The target is a long-chain-fatty-acid--CoA ligase from environmental samples, possibly a single domain of it.

Target sequence: MAALGTKNRMGDEMDEFVEINGTRVEMAELAASVMSELLDRESCAPDDNFFLLGGDSLLAVTAARRLSQKAGRPVAAQDIFLNPTPDELGAFLRTTPVAAHQR

Starting nanobody, numbered sequentially along the chain: QVQLVESGGGLVQAGGSLRLSCAASGFTTSNYITWWYRQAPGKEREWVAAIVVSIGKIWYADSVKGRFTISRDNAKNTVYLQMNSLKPEDTAVYYCNVFLPIGRYDYELYWGQGTQVTVSA

None of these binders has been made or tested, so all structures and binding effects are computed predictions.

What happens if the nanobody's CDR3 takes two swaps, P to R at position 101 and R to P at position 104? The starting design has no reliable pose, so neither old residue has known contacts.

Prediction: The pair underperforms in silico, and the start remains the working design. The variant has no reliable pose either, leaving the cause open.

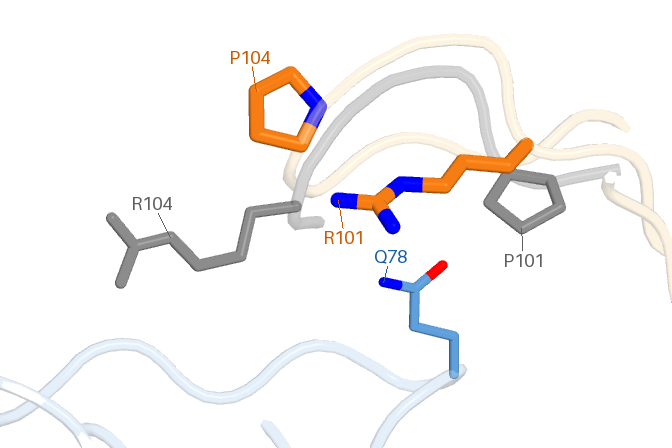
P to R at 101 and R to P at 104 near target Q78, with the old binder overlaid on the new pose, old side chains gray, new ones orange and target residues blue. Dashes in these pictures mark polar contacts in a single prediction; the text goes by what most predictions agree on, which may be fewer bonds.

How does a smaller hydrophobic side chain fare in CDR3, with F to L at position 99? What F99 touches is uncertain.

Prediction: In silico, this swap underperforms. L99 cannot be placed with confidence, though the aromatic ring may offer packing surface that leucine lacks.

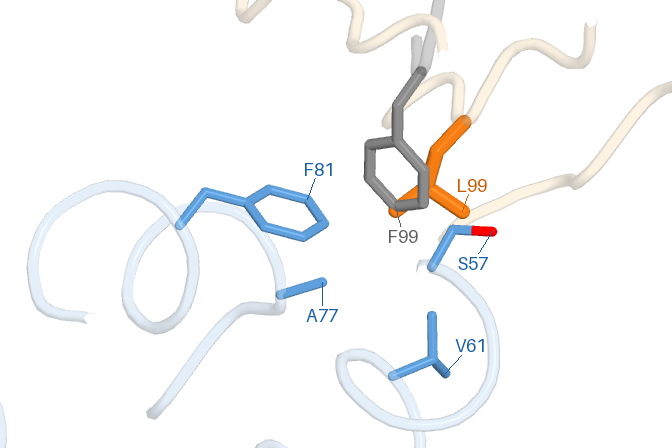
F to L at 99, with target S57, V61, A77 and F81.

What about Y to I at position 107, another CDR3 residue with no established partner?

Prediction: The variant underperforms the working design in silico. Isoleucine gives up both ring and hydroxyl, but without a dependable pose there is no telling which matters.

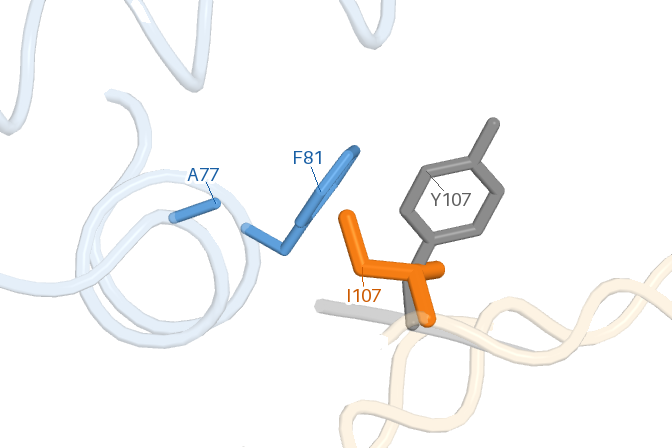
Y to I at 107 in an overlay, with target A77 and F81.

Suppose the binder takes W to M at position 35 in CDR1 and F to W at position 99: what follows? Neither old ring has a known contact.

Prediction: Together they underperform in silico. The pose stays unresolved, and either swap could be responsible.

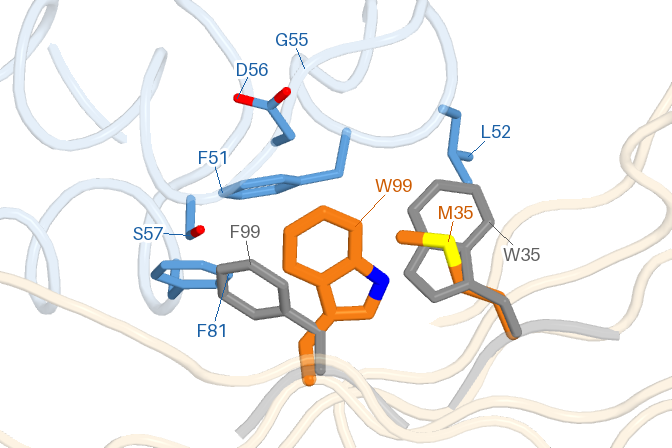
W to M at 35 and F to W at 99 in an overlay, with target F51, L52, S57 and F81.

What comes of I to Q at position 33 in CDR1 with L to G at position 109 in CDR3? Both old residues are hydrophobic, with undetermined partners.

Prediction: This combination underperforms in silico and gives no trustworthy pose. Lost hydrophobic surface or a looser backbone at the glycine might contribute.

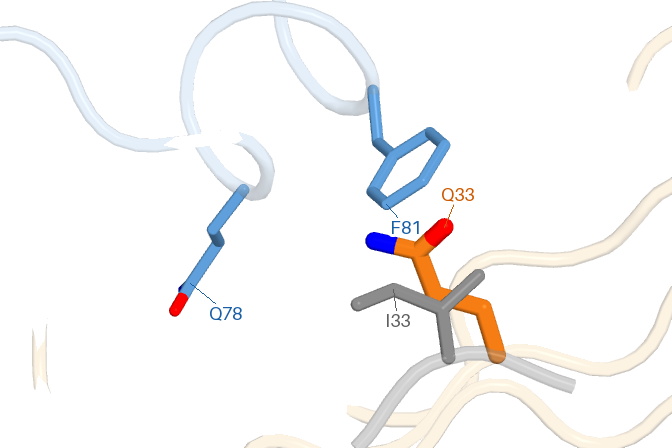
I to Q at 33, with target Q78 and F81.

How does the binder respond to Y to I at position 105? The contacts of this CDR3 tyrosine are so far unknown.

Prediction: Isoleucine underperforms tyrosine in silico. Docking remains uncertain, so a preference for tyrosine's particular shape is only an inference.

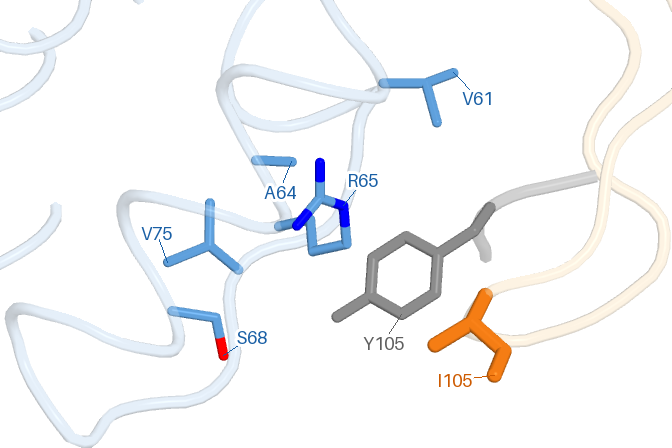
Y to I at 105, with target V61, A64, R65, S68 and V75.

And if the binder takes I to N at position 33 with Y to V at position 105? Neither old residue can yet be placed against the target.

Prediction: The result underperforms in silico, still without a credible pose. That fits the previous round, although the polar swap at 33 could also be costly.

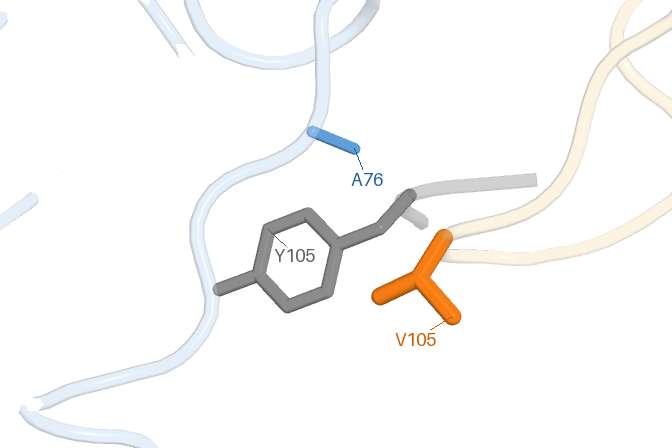
Y to V at 105 in an overlay, with target A76.

What does a charge reversal in CDR2, K to D at position 57, do alongside F to W at position 99? No contacts can be assigned to either old residue.

Prediction: The two swaps underperform in silico. With the complex unsettled, the effects of charge and bulk cannot be separated.

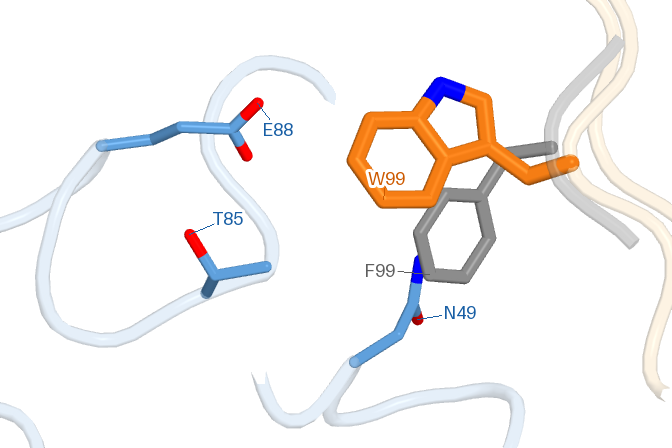
F to W at 99 in an overlay, with target N49, T85 and E88.

Where does N to S at position 31 lead? This polar CDR1 residue has no identified partner.

Prediction: The variant holds level in silico and is not kept. Its pose is still uncertain, and the two small polar residues may simply be interchangeable here.

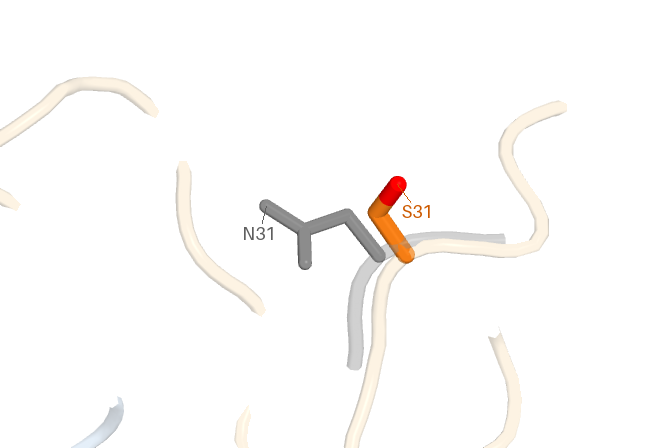
N to S at 31 in an overlay, with no target residue close enough to draw.

What if the binder trades aromatics, W to Y at position 35 and Y to W at position 105? The old rings' contacts remain undefined.

Prediction: The exchange underperforms in silico, with no convincing pose. Aromatic character alone seems insufficient at one or both positions.

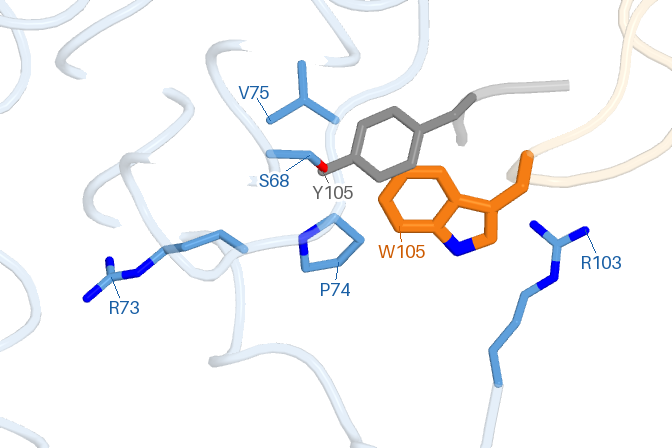
Y to W at 105 in an overlay, with target S68, R73, P74 and V75.

How does W to M at position 59 in CDR2 compare? The working design is still the start, so W59 has no known partner.

Prediction: This swap outperforms the start in silico and becomes the working design. A confident pose emerges, with M59 resting against target F51. Slim, flexible methionine probably fits beside that ring more easily than rigid tryptophan.

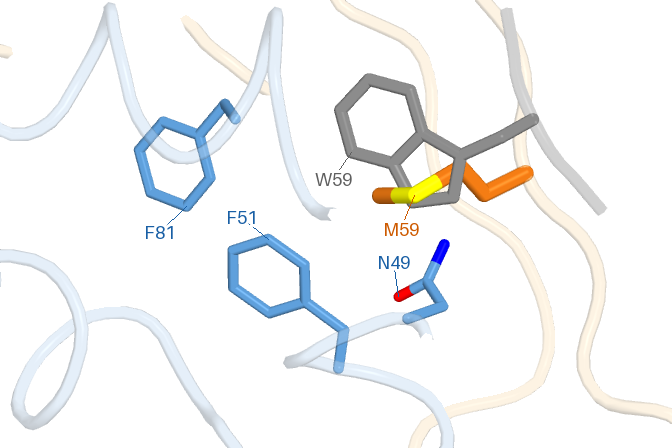
W to M at 59, with target N49, F51 and F81.

What follows from R to Y at position 104 with L to Q at position 109? Binder R104 hydrogen-bonds to target S68 and lies against target P74, V75 and A76, while binder L109 touches target L58.

Prediction: The pair outperforms the working design in silico, and both swaps carry forward. Y104 keeps the packing but lacks the hydrogen bond, and Q109 has no lasting target contact. The contacts do not explain the gain, and neither swap can be credited alone.

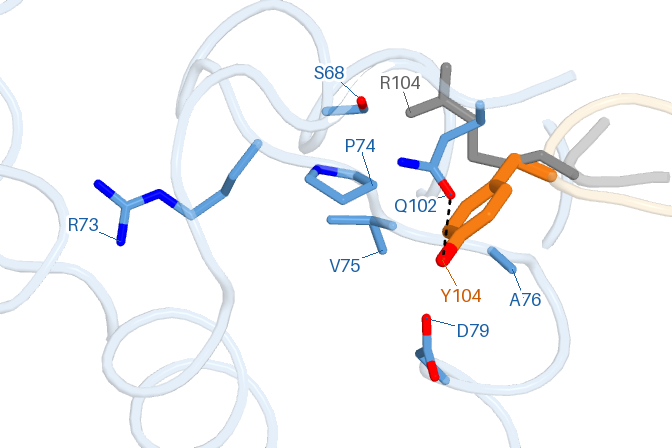
R to Y at 104, with target S68, P74, V75 and A76.

What is the effect of Y to R at position 104 with Y to F at position 105? Binder Y104 lies along target P74, V75 and A76; binder Y105 leans on target R65 and hydrogen-bonds to target S68.

Prediction: The variant ties in silico, so the working design stands. R104 keeps the packing and makes a backbone-to-backbone hydrogen bond with target A77. F105 loses the hydrogen bond but touches target A64, R65 and S68, and framework W47 gains a hydrogen bond to the backbone of target F51. Gains and losses may cancel.

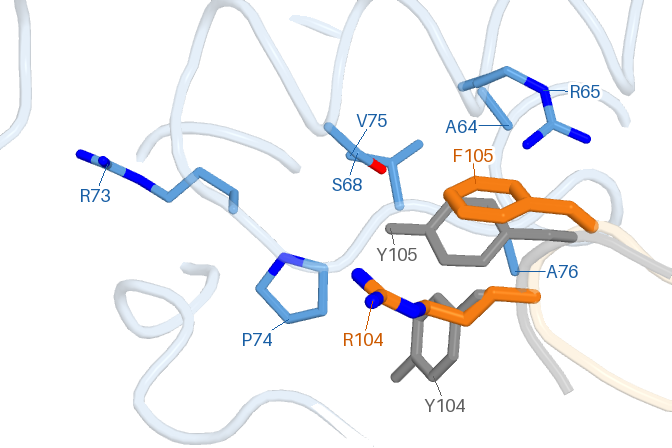
Y to R at 104 and Y to F at 105, with target A64, R65, S68 and P74 through A76.

How do M to W at position 59 and Y to R at position 104 behave together? Binder M59 touches target F51, and binder Y104 covers target P74 through A76.

Prediction: They underperform in silico. W59 still meets F51, and R104 keeps the packing and again bonds to the backbone of target A77. Binder N31 gains a hydrogen bond to target Q78 and binder K57 a salt bridge to target E88, but binder W35 loses target F81. Given the earlier single swap at 59, tryptophan is the likelier cause, perhaps by disturbing nearby hydrophobic packing.

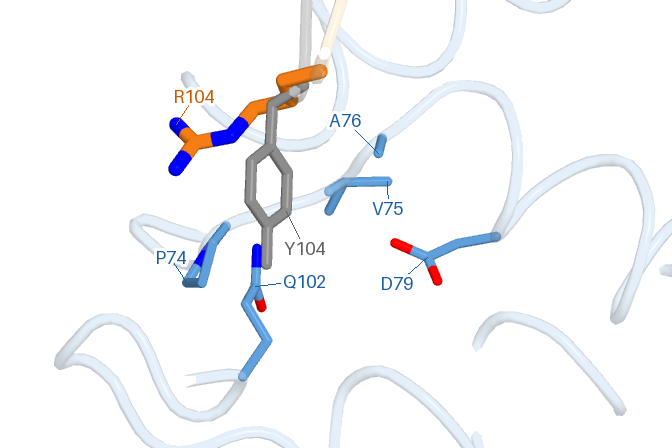
Y to R at 104, with target P74, V75, A76 and D79.

What happens with W to R at position 35 and K to L at position 57? Binder W35 sits against target F51 and F81 and hydrogen-bonds to target S57. Binder K57 touches target P84 and hydrogen-bonds to the backbone of target L82.

Prediction: The variant underperforms by a wide margin in silico, and no dependable pose survives. Arginine likely suits that aromatic patch poorly, and leucine's side chain cannot hydrogen-bond, so either swap may contribute.

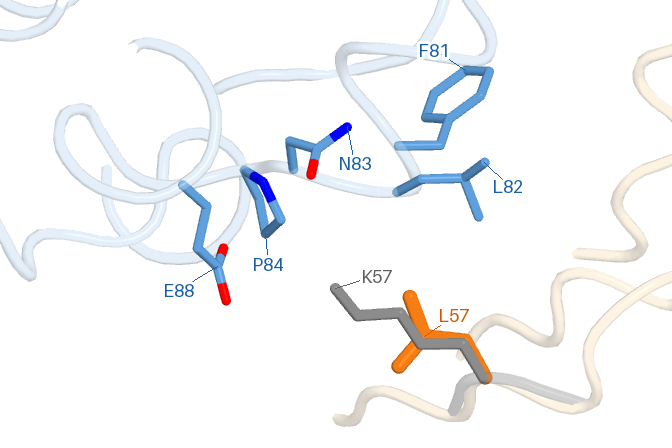
K to L at 57 in an overlay, with target F81, L82, P84 and E88.

What about S to D at position 30 in CDR1 with P to L at position 101 in CDR3? Binder S30 has no consistent target contact, and binder P101 touches target Q78.

Prediction: This pair greatly outperforms the working design in silico and replaces it. D30 also lacks a steady partner, while L101 reaches both Q78 and F81 on the target. Binder F99 gains packing with target L58, and binder W47 and Y105 gain hydrogen bonds to the backbones of target F51 and V75, respectively. Binder K57 loses its bond to target L82, and binder Y104 loses target P74. Leucine plausibly extends the hydrophobic cover around F81, though neither swap is tried alone.

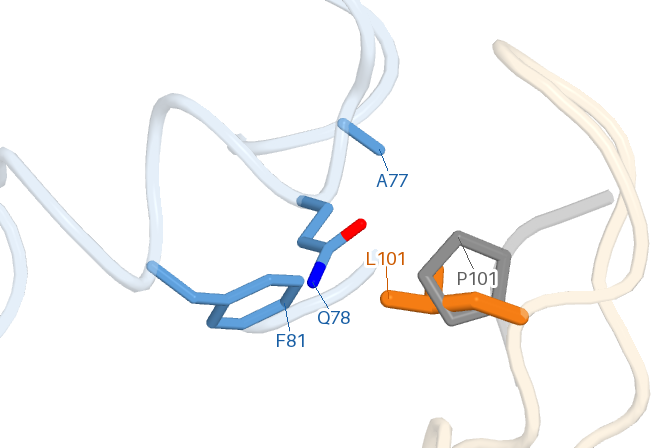
P to L at 101, with target A77, Q78 and F81.

This design is the best overall, far outperforming the start in silico with a confidently modelled interface. It carries D30, M59, L101, Y104 and Q109.

Final sequence: QVQLVESGGGLVQAGGSLRLSCAASGFTTDNYITWWYRQAPGKEREWVAAIVVSIGKIMYADSVKGRFTISRDNAKNTVYLQMNSLKPEDTAVYYCNVFLLIGYYDYEQYWGQGTQVTVSA

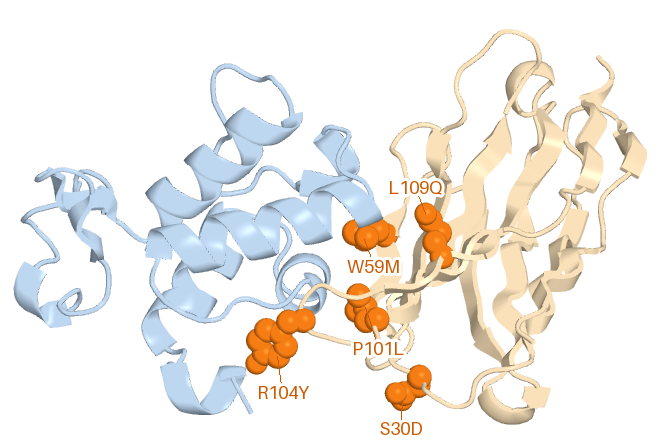
The whole final complex, with the target pale blue, the binder pale orange and side chains that differ from the start as orange spheres.

The predictions favor hydrophobic cover over the target's helical F51 and F81. Binder I33, W35, F99 and L101 surround F81, while W35, W47 and M59 meet F51. They favor keeping tryptophan at 35, which also hydrogen-bonds to target S57, and phenylalanine at 99, which spreads across target S57, L58 and V61. Position 59 does better with flexible methionine.

Around that core, binder I55 and K57 cover target L82, and binder Y107 meets target L58. Binder Y105 lies against target A64 and R65, hydrogen-bonding to S68 and the V75 backbone; phenylalanine may be tolerated there. Binder 104 appears to accept tyrosine or arginine along target V75 and A76. D30 and Q109 make no steady contact, so their value is uncertain.

The predictions disfavor tryptophan at 59, leucine at 99 and isoleucine at 105 or 107. Every variant replacing binder I33, W35 or K57 also underperforms, although those swaps all come in pairs, making that warning less certain.